The target is the mannitol-specific phosphotransferase system IIBC component of Actinomadura luteofluorescens, possibly a single domain of it.

Target sequence: MNGKDIRKLVIACDAGMGSSVMLAGQLRKALRKQDVAVEHTPVDAIPADADVVVCHTGLAARARRGAGGTPVIPFEVYLGDPAVDRLVKAIKDGGEVDA

Starting nanobody (VHH), numbered sequentially along the chain: QVQLQESGGGLVMTGGSLRLSCAVSGRIDDNYIMAWFRQAPGKEREFVSGMELRDGITYSADSVKDRFTISRDKTKNTVYLQMNSLKPEDTAVYYCAAFQEADEDSTDGLFAKRYWGQGTQVTVSS

In silico complex, binder last:
């Protein structure tokens, strides 16, 4: 999937995680000029219309089971993780997004 | 250039309190996030708490949310982490970090620049 085709980015999380709210806010700010909706949802409730899913590595297996064929991008650190930076760059530049 | 120097670490008993300081050398503007991270032995570095300098909005990891508070003294160019009700699980090296937000027109990721301090050890004994 090319990053320019992403319209819905979903952060999959455990319920009540404040760090996912922070990450969503940072992503919305960085992608403000892109036509991309950023949502955070429980890992067991990933919407079928998500174009990409982002989650902590501890949730990646659960997210992949719930995401169907949608790419799942795991990260280890809620702020500053290179995986998130690469995703943002791909969305802005039209690079490939791999799970 | 931005340089960060942590201080205030040490040994403290369970239930105790400690305040870490991060002295900032150089200019940081409203488009920065100041943050604390920690790394326990054998574990990955993890986010602890952060502050958006533009509006003072703060975030904390769930494990420390009710116990740790990030704050800033702009006149001293210093960021603090107040740690209360300390537990042995809080034992780690604590790092101060500064993240410059990327311009929305930039092709950078979330951040254009990242700066890290050297770290300060916090040890919480039973």
């Amino acid at each position: 999937m090319n990053g320019k085709d992403i319209r819905k980015l979903v952060i999959a999380c455990d319920a009540g995680m404040g760090s996912s709210v922070m990450l969503a806010g940072q992503l919305r700010k960085a992608l403000r000029k892109q036509d991309v909706a950023v949502e955070h949802t429980p890992v067991d409730a990933i919407p079928a219309d998500a174009d990409v899913v982002v989650c902590h590595t501890g949730l990646a297996a659960r997210a992949r089971r719930g995401a169907g064929g949608t790419p799942v991008i795991p990260f280890e650190v809620y702020l500053g993780d290179p995986a998130v930076d690469r995703l943002v760059k791909a969305i802005k530049d039209g690079g490939e997004v791999d799970a | 250039q931005v340089q960060l120097q942590e201080s205030g670490g040490g040994l403290v008993m369970t239930g105790g309190s400690l305040r870490l300081s991060c002295a900032v050398s150089g200019r940081i503007d409203d488009n920065y996030i100041m943050a604390w991270f920690r790394q326990a032995p054998g574990k990955e570095r993890e986010f602890v708490s952060g502050m958006e300098l533009r509006d003072g909005i703060t975030y904390s990891a769930d494990s420390v949310k009710d116990r740790f508070t990030i704050s800033r003294d702009k006149t001293k160019n210093t960021v603090y982490l107040q740690m209360n009700s300390l537990k042995p699980e809080d034992t780690a090296v604590y790092y101060c970090a500064a993240f410059q937000e990327a311009d929305e027109d930039s092709t950078d990721g979330l951040f254009a620049k990242r700066y890290w301090g050297q770290g300060t050890q916090v040890t919480v004994s039973s």

All structures and changes in binding described here come from computational prediction, and none has been measured in the lab.

The first mutant carries T107Y in the binder's CDR3, where the threonine rests against target D93. When introduced into the starting nanobody, T107Y is predicted to impair binding. The tyrosine lies against both K92 and D93 of the target, and binder I33 picks up target M22, but binder L110 loses its contact with target V88. The large ring may shift the loop enough to unseat that neighbor. The starting design remains the parent sequence.

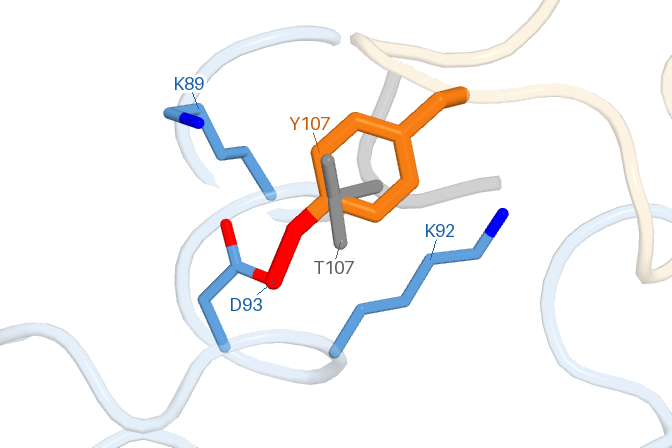
T107Y beside target K89, K92 and D93, with the old side chain in gray, the new one in orange and the target's residues in blue. Throughout, dashed lines are the polar contacts of just the one model drawn; a bond that most other predictions lack is treated as absent in the text.

L110V shortens a CDR3 leucine that packs against target Q26, L27, V84 and V88 and makes a backbone hydrogen bond to target D85. When L110V is introduced into the parent sequence, predicted binding improves. Valine keeps the bond to D85 and the contact with V88 but gives up the other packing. Binder T107 leaves target D93 and forms a backbone hydrogen bond to target K89, while binder D108 forms one to target K92. A smaller hydrophobic side chain probably lets the loop settle closer to this target helix. L110V is carried forward.

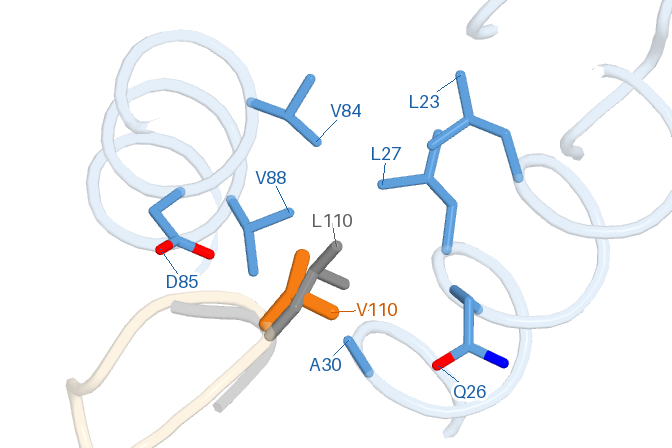
L110V among target L23, Q26, L27, A30, V84, D85 and V88.

E104Q removes the charge from a CDR3 glutamate that lies against target R32 and K33 and forms a salt bridge with R32. One would expect the E104Q mutant to bind about as tightly as the parent sequence. Glutamine keeps the packing on both residues without the salt bridge. That charge pair seems to contribute little, as is common where water competes for charged groups. The parent sequence is unchanged.

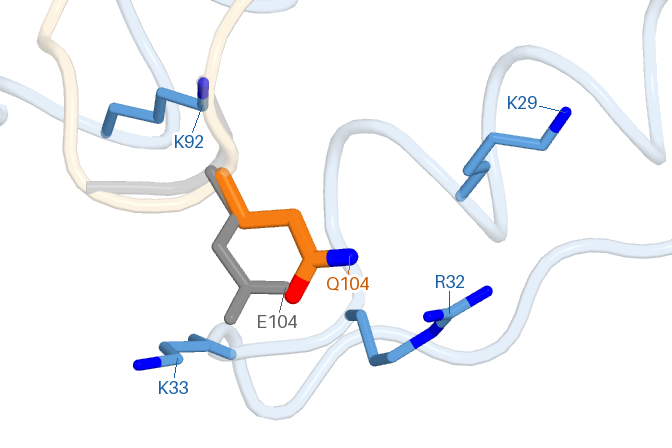
E104Q with target K29, R32, K33 and K92.

G109L adds a side chain to a CDR3 glycine that only grazes target A30, D85, V88, K89 and K92. In this binder, G109L is predicted to impair binding severely. The mutant yields no reliable model of the complex, so its contacts cannot be read. The glycine may sit too close to the target to leave room for leucine, or the loop may need a backbone shape that glycine adopts most easily. G109 stays.

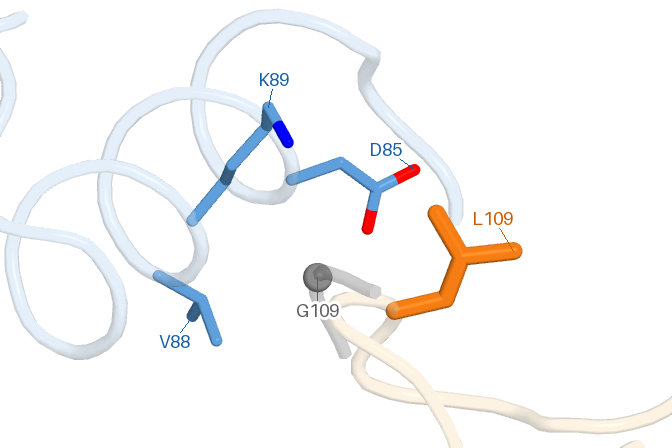
G109L near target D85, V88 and K89.

E104D shortens the CDR3 glutamate that packs on target R32 and K33 and pairs with the charge of R32. With E104D in the parent sequence, predicted binding holds steady. Aspartate preserves both the packing and the salt bridge. Elsewhere, binder T107 loses its backbone hydrogen bond to target K89, and binder R54 comes near the similarly charged target K29. Taken with E104Q, this suggests that position 104 tolerates modest changes in length or charge. The glutamate is retained.

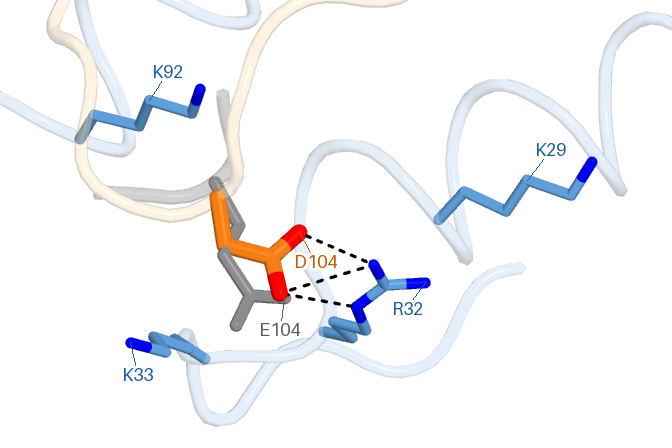
E104D with target K29, R32, K33 and K92.

The next mutant combines A35V in CDR1, E52L in CDR2 and F111Y in CDR3. In the parent sequence, A35 scarcely reaches target L79, E52 has a hydrogen bond to target Q26 and a salt bridge with target K29, and F111 packs against target L79 and G80. One would expect this triple mutant to bind more tightly than the parent sequence.

V35 now packs on L79, while L52 gives up the glutamate's polar bonds and only brushes target M22 and Q26. Y111 rests on Q26 and G80 and makes its own hydrogen bond to Q26. Binder I33 moves from target L79 to M22, binder F47 gains target S19, binder F99 loses target G80, and binder R54 approaches the positive charge of target K29. Plausibly, valine fills a hydrophobic gap while tyrosine takes over the bond to Q26, but the effects cannot be separated. All three mutations enter the parent sequence.

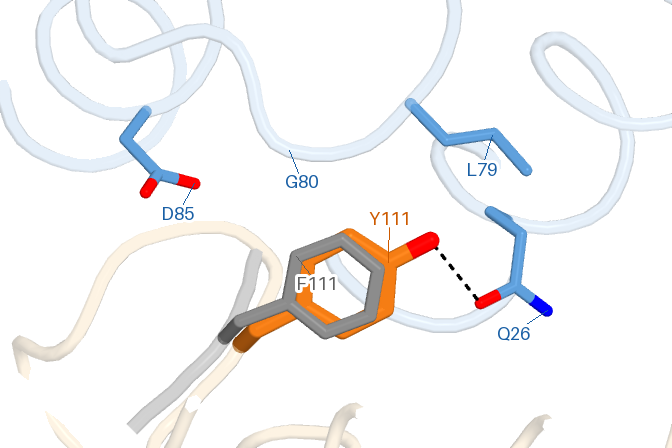
F111Y with target Q26, L79, G80 and D85.

Y59S removes a CDR2 aromatic ring that lies on target V21 and M22. When introduced into this binder, Y59S greatly weakens predicted binding. Serine still touches M22 and forms hydrogen bonds with target S19, including its backbone, but no longer covers V21. Binder F47 gains target Y78 and binder L52 packs on M22, whereas binder I33 loses M22 and binder D62 loses a hydrogen bond to the backbone of target G18. The new polar bonds apparently cannot replace a broad ring over a hydrophobic patch. Y59 is kept.

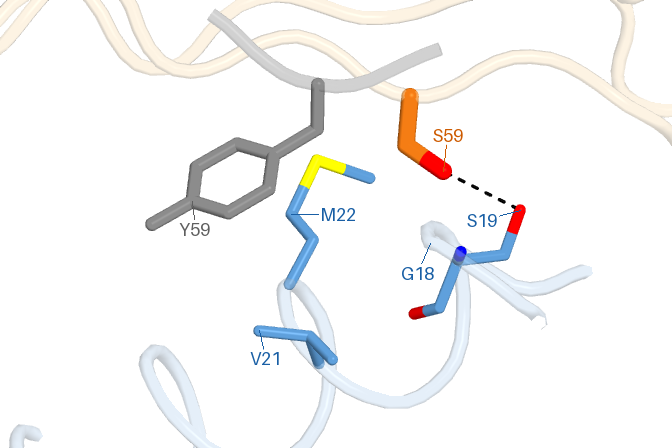
Y59S with target G18, S19, V21 and M22.

L52F and D108N are made together. The CDR2 leucine has only slight contact with target M22 and Q26, and the CDR3 aspartate makes a backbone hydrogen bond to target K92. When this pair is introduced into the parent sequence, predicted binding declines sharply. N108 keeps the backbone bond, and F52 packs on M22 and Q26. However, binder I33 loses both of those residues, and binder F47 loses target S19. Crowding by the new ring is a possible cause, though this mutant alone cannot assign the loss to either mutation. Neither is carried forward.

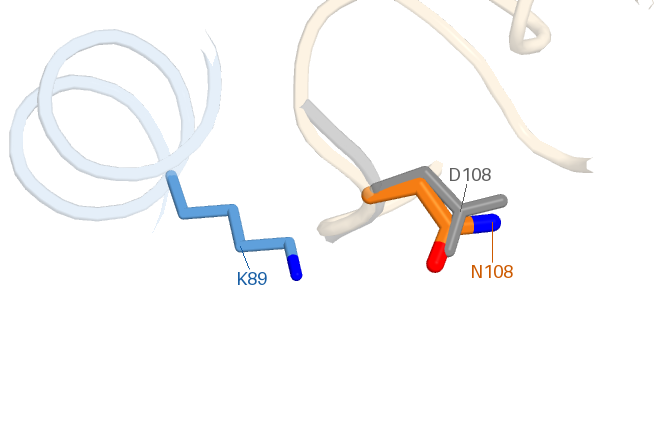
D108N beside target K89.

L52F is then made alone, again replacing the leucine that skims target M22 and Q26. One would expect the L52F mutant to bind far more weakly than the parent sequence. The ring packs on both residues, and binder I33 again loses M22. L52F is therefore enough to produce a large predicted loss without D108N, probably because the rigid ring disturbs the packing around M22. The leucine stays.

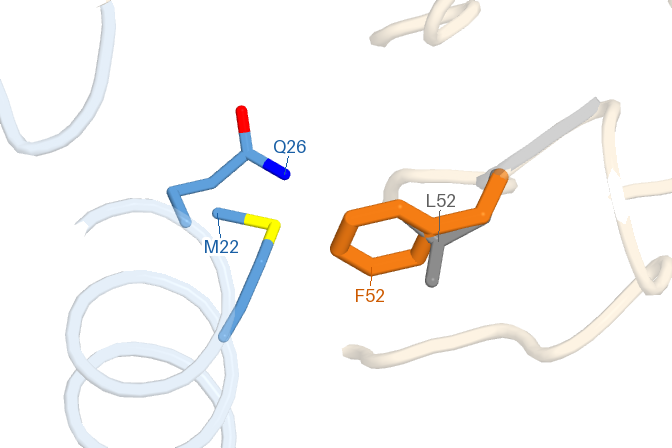
L52F with target M22 and Q26.

Y111W enlarges the CDR3 tyrosine that packs on target Q26 and G80 and hydrogen bonds to Q26. Placed in this binder, Y111W is predicted to impair binding severely. Tryptophan still touches Q26 but loses the hydrogen bond and the contact with G80. Binder D62 also loses its bond to the backbone of target G18. The site appears to suit a single ring with a hydroxyl at its tip better than the wider indole. Y111 is retained.

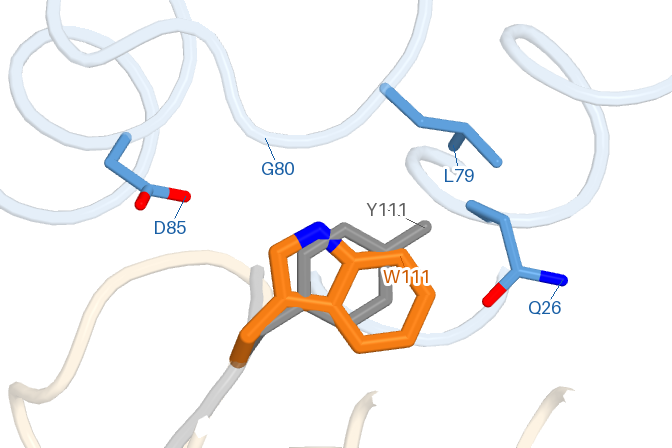
Y111W with target Q26, L79, G80 and D85.

R114K exchanges one positive residue for another in CDR3. The arginine packs on target G80, hydrogen bonds to its backbone and forms a salt bridge with target D85. When R114K is introduced into the parent sequence, predicted binding improves. Lysine makes the same interactions, so the contacts do not explain the gain, although its smaller charged group might fit more easily between G80 and D85. R114K joins the parent sequence.

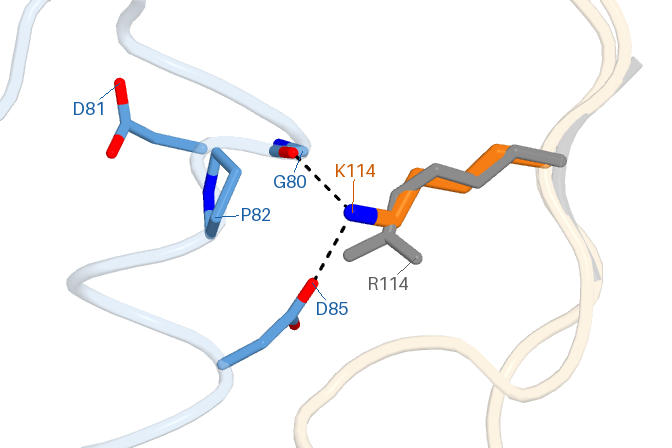
R114K with target G80, D81, P82 and D85.

G50L places a bulky side chain on a CDR2 glycine that hardly touches target M22. One would expect the G50L mutant to bind more weakly than the parent sequence. Leucine reaches target M22 and L79, but binder I33 loses target M22 and Q26, and binder F47 loses target S19. Filling this space seems to push established contacts apart, even though the added chemistry matches the hydrophobic surface. The glycine stays.

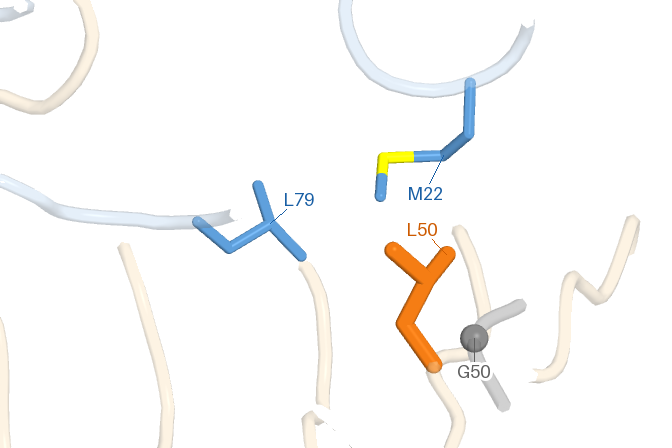
G50L with target M22 and L79.

F99I replaces a CDR3 phenylalanine that lies across target L79 and G80. When introduced into this binder, F99I causes a large drop in predicted binding. Isoleucine touches only L79, which binder Y111 now contacts as well. Farther along CDR3, binder E101 loses its hydrogen bond to target Q26, and binder T107 and G109 lose their backbone bonds to target K89 and K92, respectively. The flat ring probably both covers the target and supports the shape of the loop. F99 is kept.

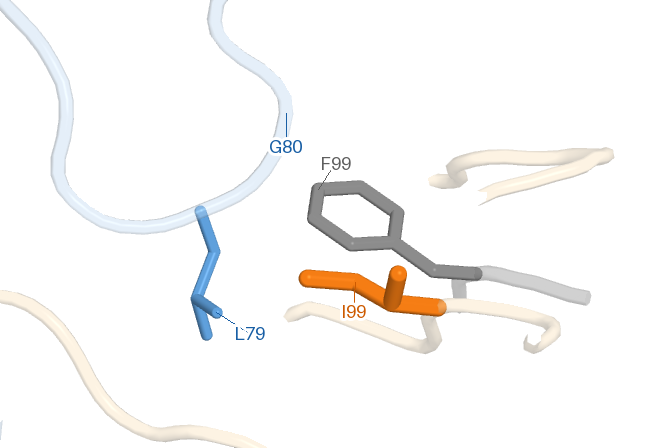
F99I with target L79 and G80.

Y111P puts proline in place of the CDR3 tyrosine that bonds to target Q26 and rests on Q26 and G80. With Y111P in the parent sequence, predicted binding falls steeply. No dependable binding arrangement emerges for this mutant. Proline removes the aromatic ring and its hydroxyl and also restricts the backbone, and any of these changes could disrupt the loop's fit. The parent sequence keeps its tyrosine.

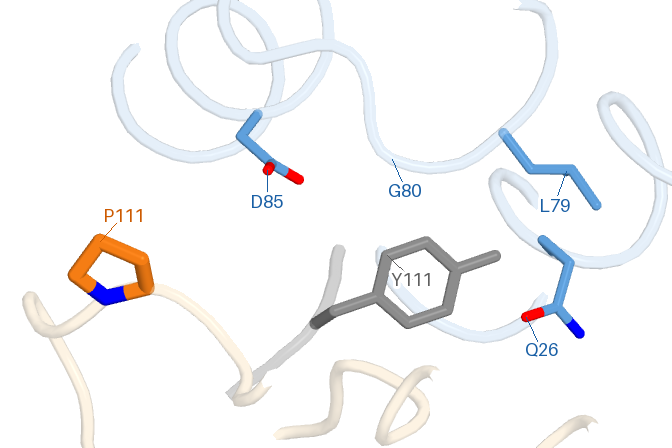
Y111P laid onto the parent's pose, with target Q26, L79, G80 and D85.

T107Y and G109F add two aromatic rings to CDR3. In the parent sequence, T107 packs on target D93 and has a backbone hydrogen bond to target K89, while G109 has one to target K92. One would expect the double mutant to bind much more weakly than the parent sequence. Y107 now lies against K92 and F109 against target D85. Both backbone bonds disappear, along with the one from binder D108 to K92. The mutations' shares are unknown, but the result agrees with the earlier T107Y and G109L mutants in suggesting that bulk keeps this stretch from lying close to the helix. Neither is adopted.

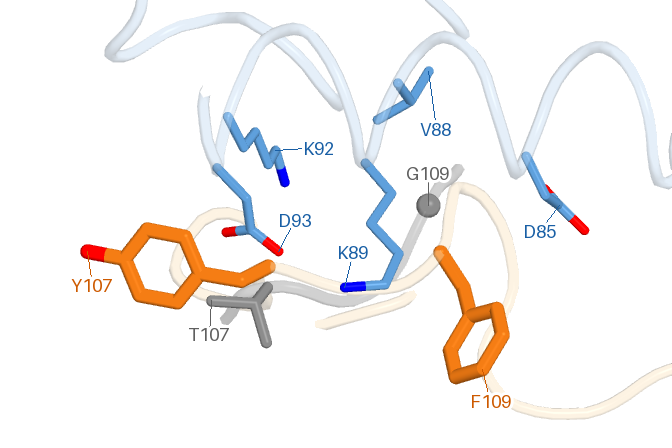
T107Y and G109F with target D85, V88, K89, K92 and D93.

V35L and D105N alter a CDR1 valine that packs on target L79 and a CDR3 aspartate that forms a salt bridge with target K33. Introduced together into this binder, they are predicted to improve binding. Leucine spans both M22 and L79 of the target, and asparagine holds K33 through a hydrogen bond. The longer side chain may fill the hydrophobic site more completely while the neutral amide remains an adequate partner for K33, but neither mutation is tested alone. Both are carried forward.

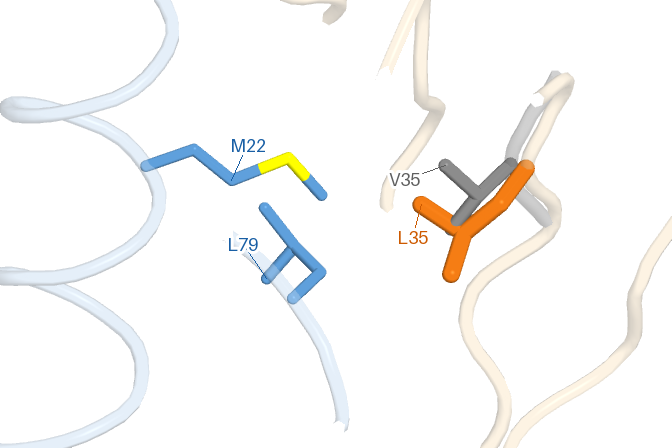
V35L with target M22 and L79.

L35Y puts an aromatic ring in place of the CDR1 leucine that touches target M22 and L79. When L35Y is introduced into the parent sequence, predicted binding declines sharply. Tyrosine contacts the same residues, binder E44 gains packing on target E76, and binder L52 gains it on M22. Binder E101, however, loses its hydrogen bond to target Q26. The ring is probably too large, or its hydroxyl too polar, for a site that accommodates valine and leucine. L35 stays.

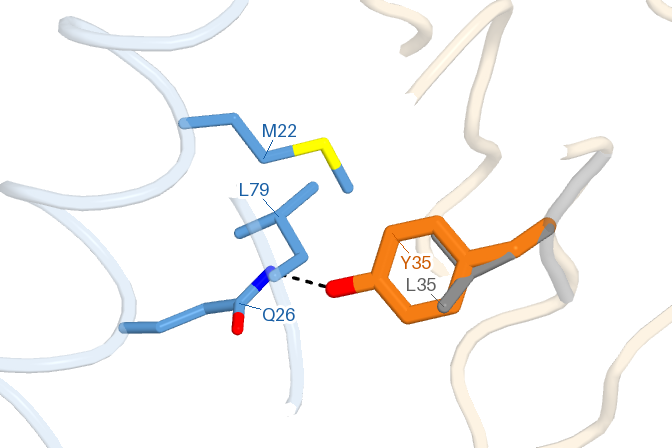
L35Y with target M22, Q26 and L79.

L52Y replaces the CDR2 leucine that lightly touches target M22 and Q26. One would expect the L52Y mutant to bind more weakly than the parent sequence. Tyrosine packs on M22 and hydrogen bonds to Q26, while binder K114 loses its packing on target G80. As with phenylalanine, a ring here gains local contacts at the expense of one elsewhere, which suggests that it shifts how the binder sits. The leucine is retained.

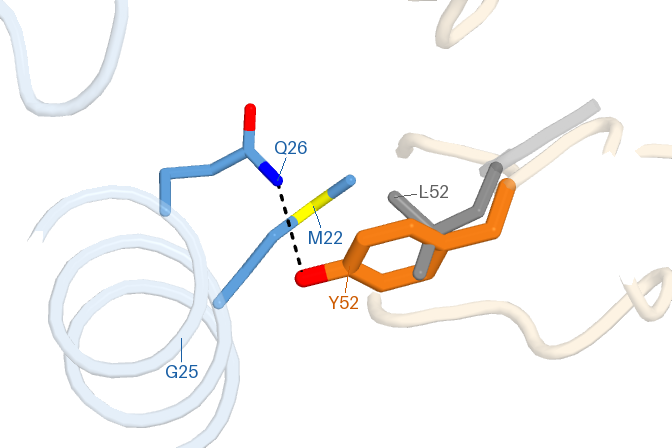
L52Y with target M22, G25 and Q26.

The best design overall is the parent sequence established by V35L and D105N. It differs from the start by A35L, E52L, D105N, L110V, F111Y and R114K. Its interface is modelled with confidence, and it is predicted to bind far better than the starting nanobody.

Final sequence: QVQLQESGGGLVMTGGSLRLSCAVSGRIDDNYIMLWFRQAPGKEREFVSGMLLRDGITYSADSVKDRFTISRDKTKNTVYLQMNSLKPEDTAVYYCAAFQEADENSTDGVYAKKYWGQGTQVTVSS

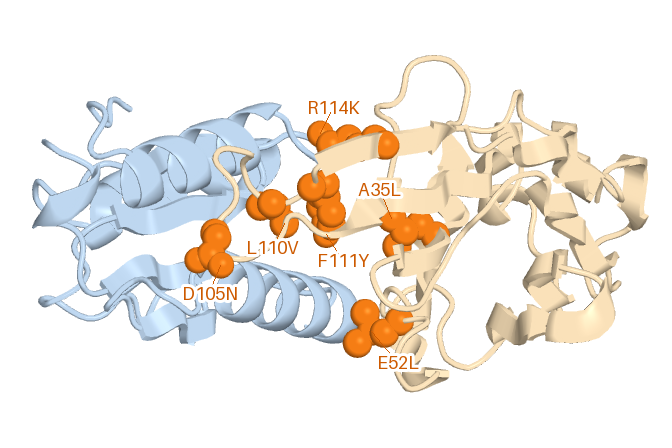
The final complex, with the target in pale blue, the binder in pale orange and the side chains that differ from the start as orange spheres.

Against this target, the predictions favor well-fitted hydrophobic cover over target V21, M22, L79 and G80. Binder Y59 and F99 supply aromatic rings that the smaller replacements fail to match, a medium aliphatic residue suits position 35, and binder I33, F37 and F47 complete the surface. Tyrosine at binder position 111 bridges target Q26 and G80 and, along with binder E101, hydrogen bonds to Q26.

Along the target helix from D85 to K92, the predictions favor a compact CDR3 that can bond through its backbone, with threonine at 107, glycine at 109 and valine at 110. Lysine is preferred to arginine at binder position 114, opposite target D85. Near target R32 and K33, polar side chains at binder positions 104 and 105 appear sufficient even without a negative charge.

The changes to avoid are aromatic rings at binder positions 35, 52 and 107, bulky replacements for the glycines at 50 and 109, and tryptophan or proline at 111. In these models, a new contact often fails to help when it comes at the cost of the packing and hydrogen bonds already in place.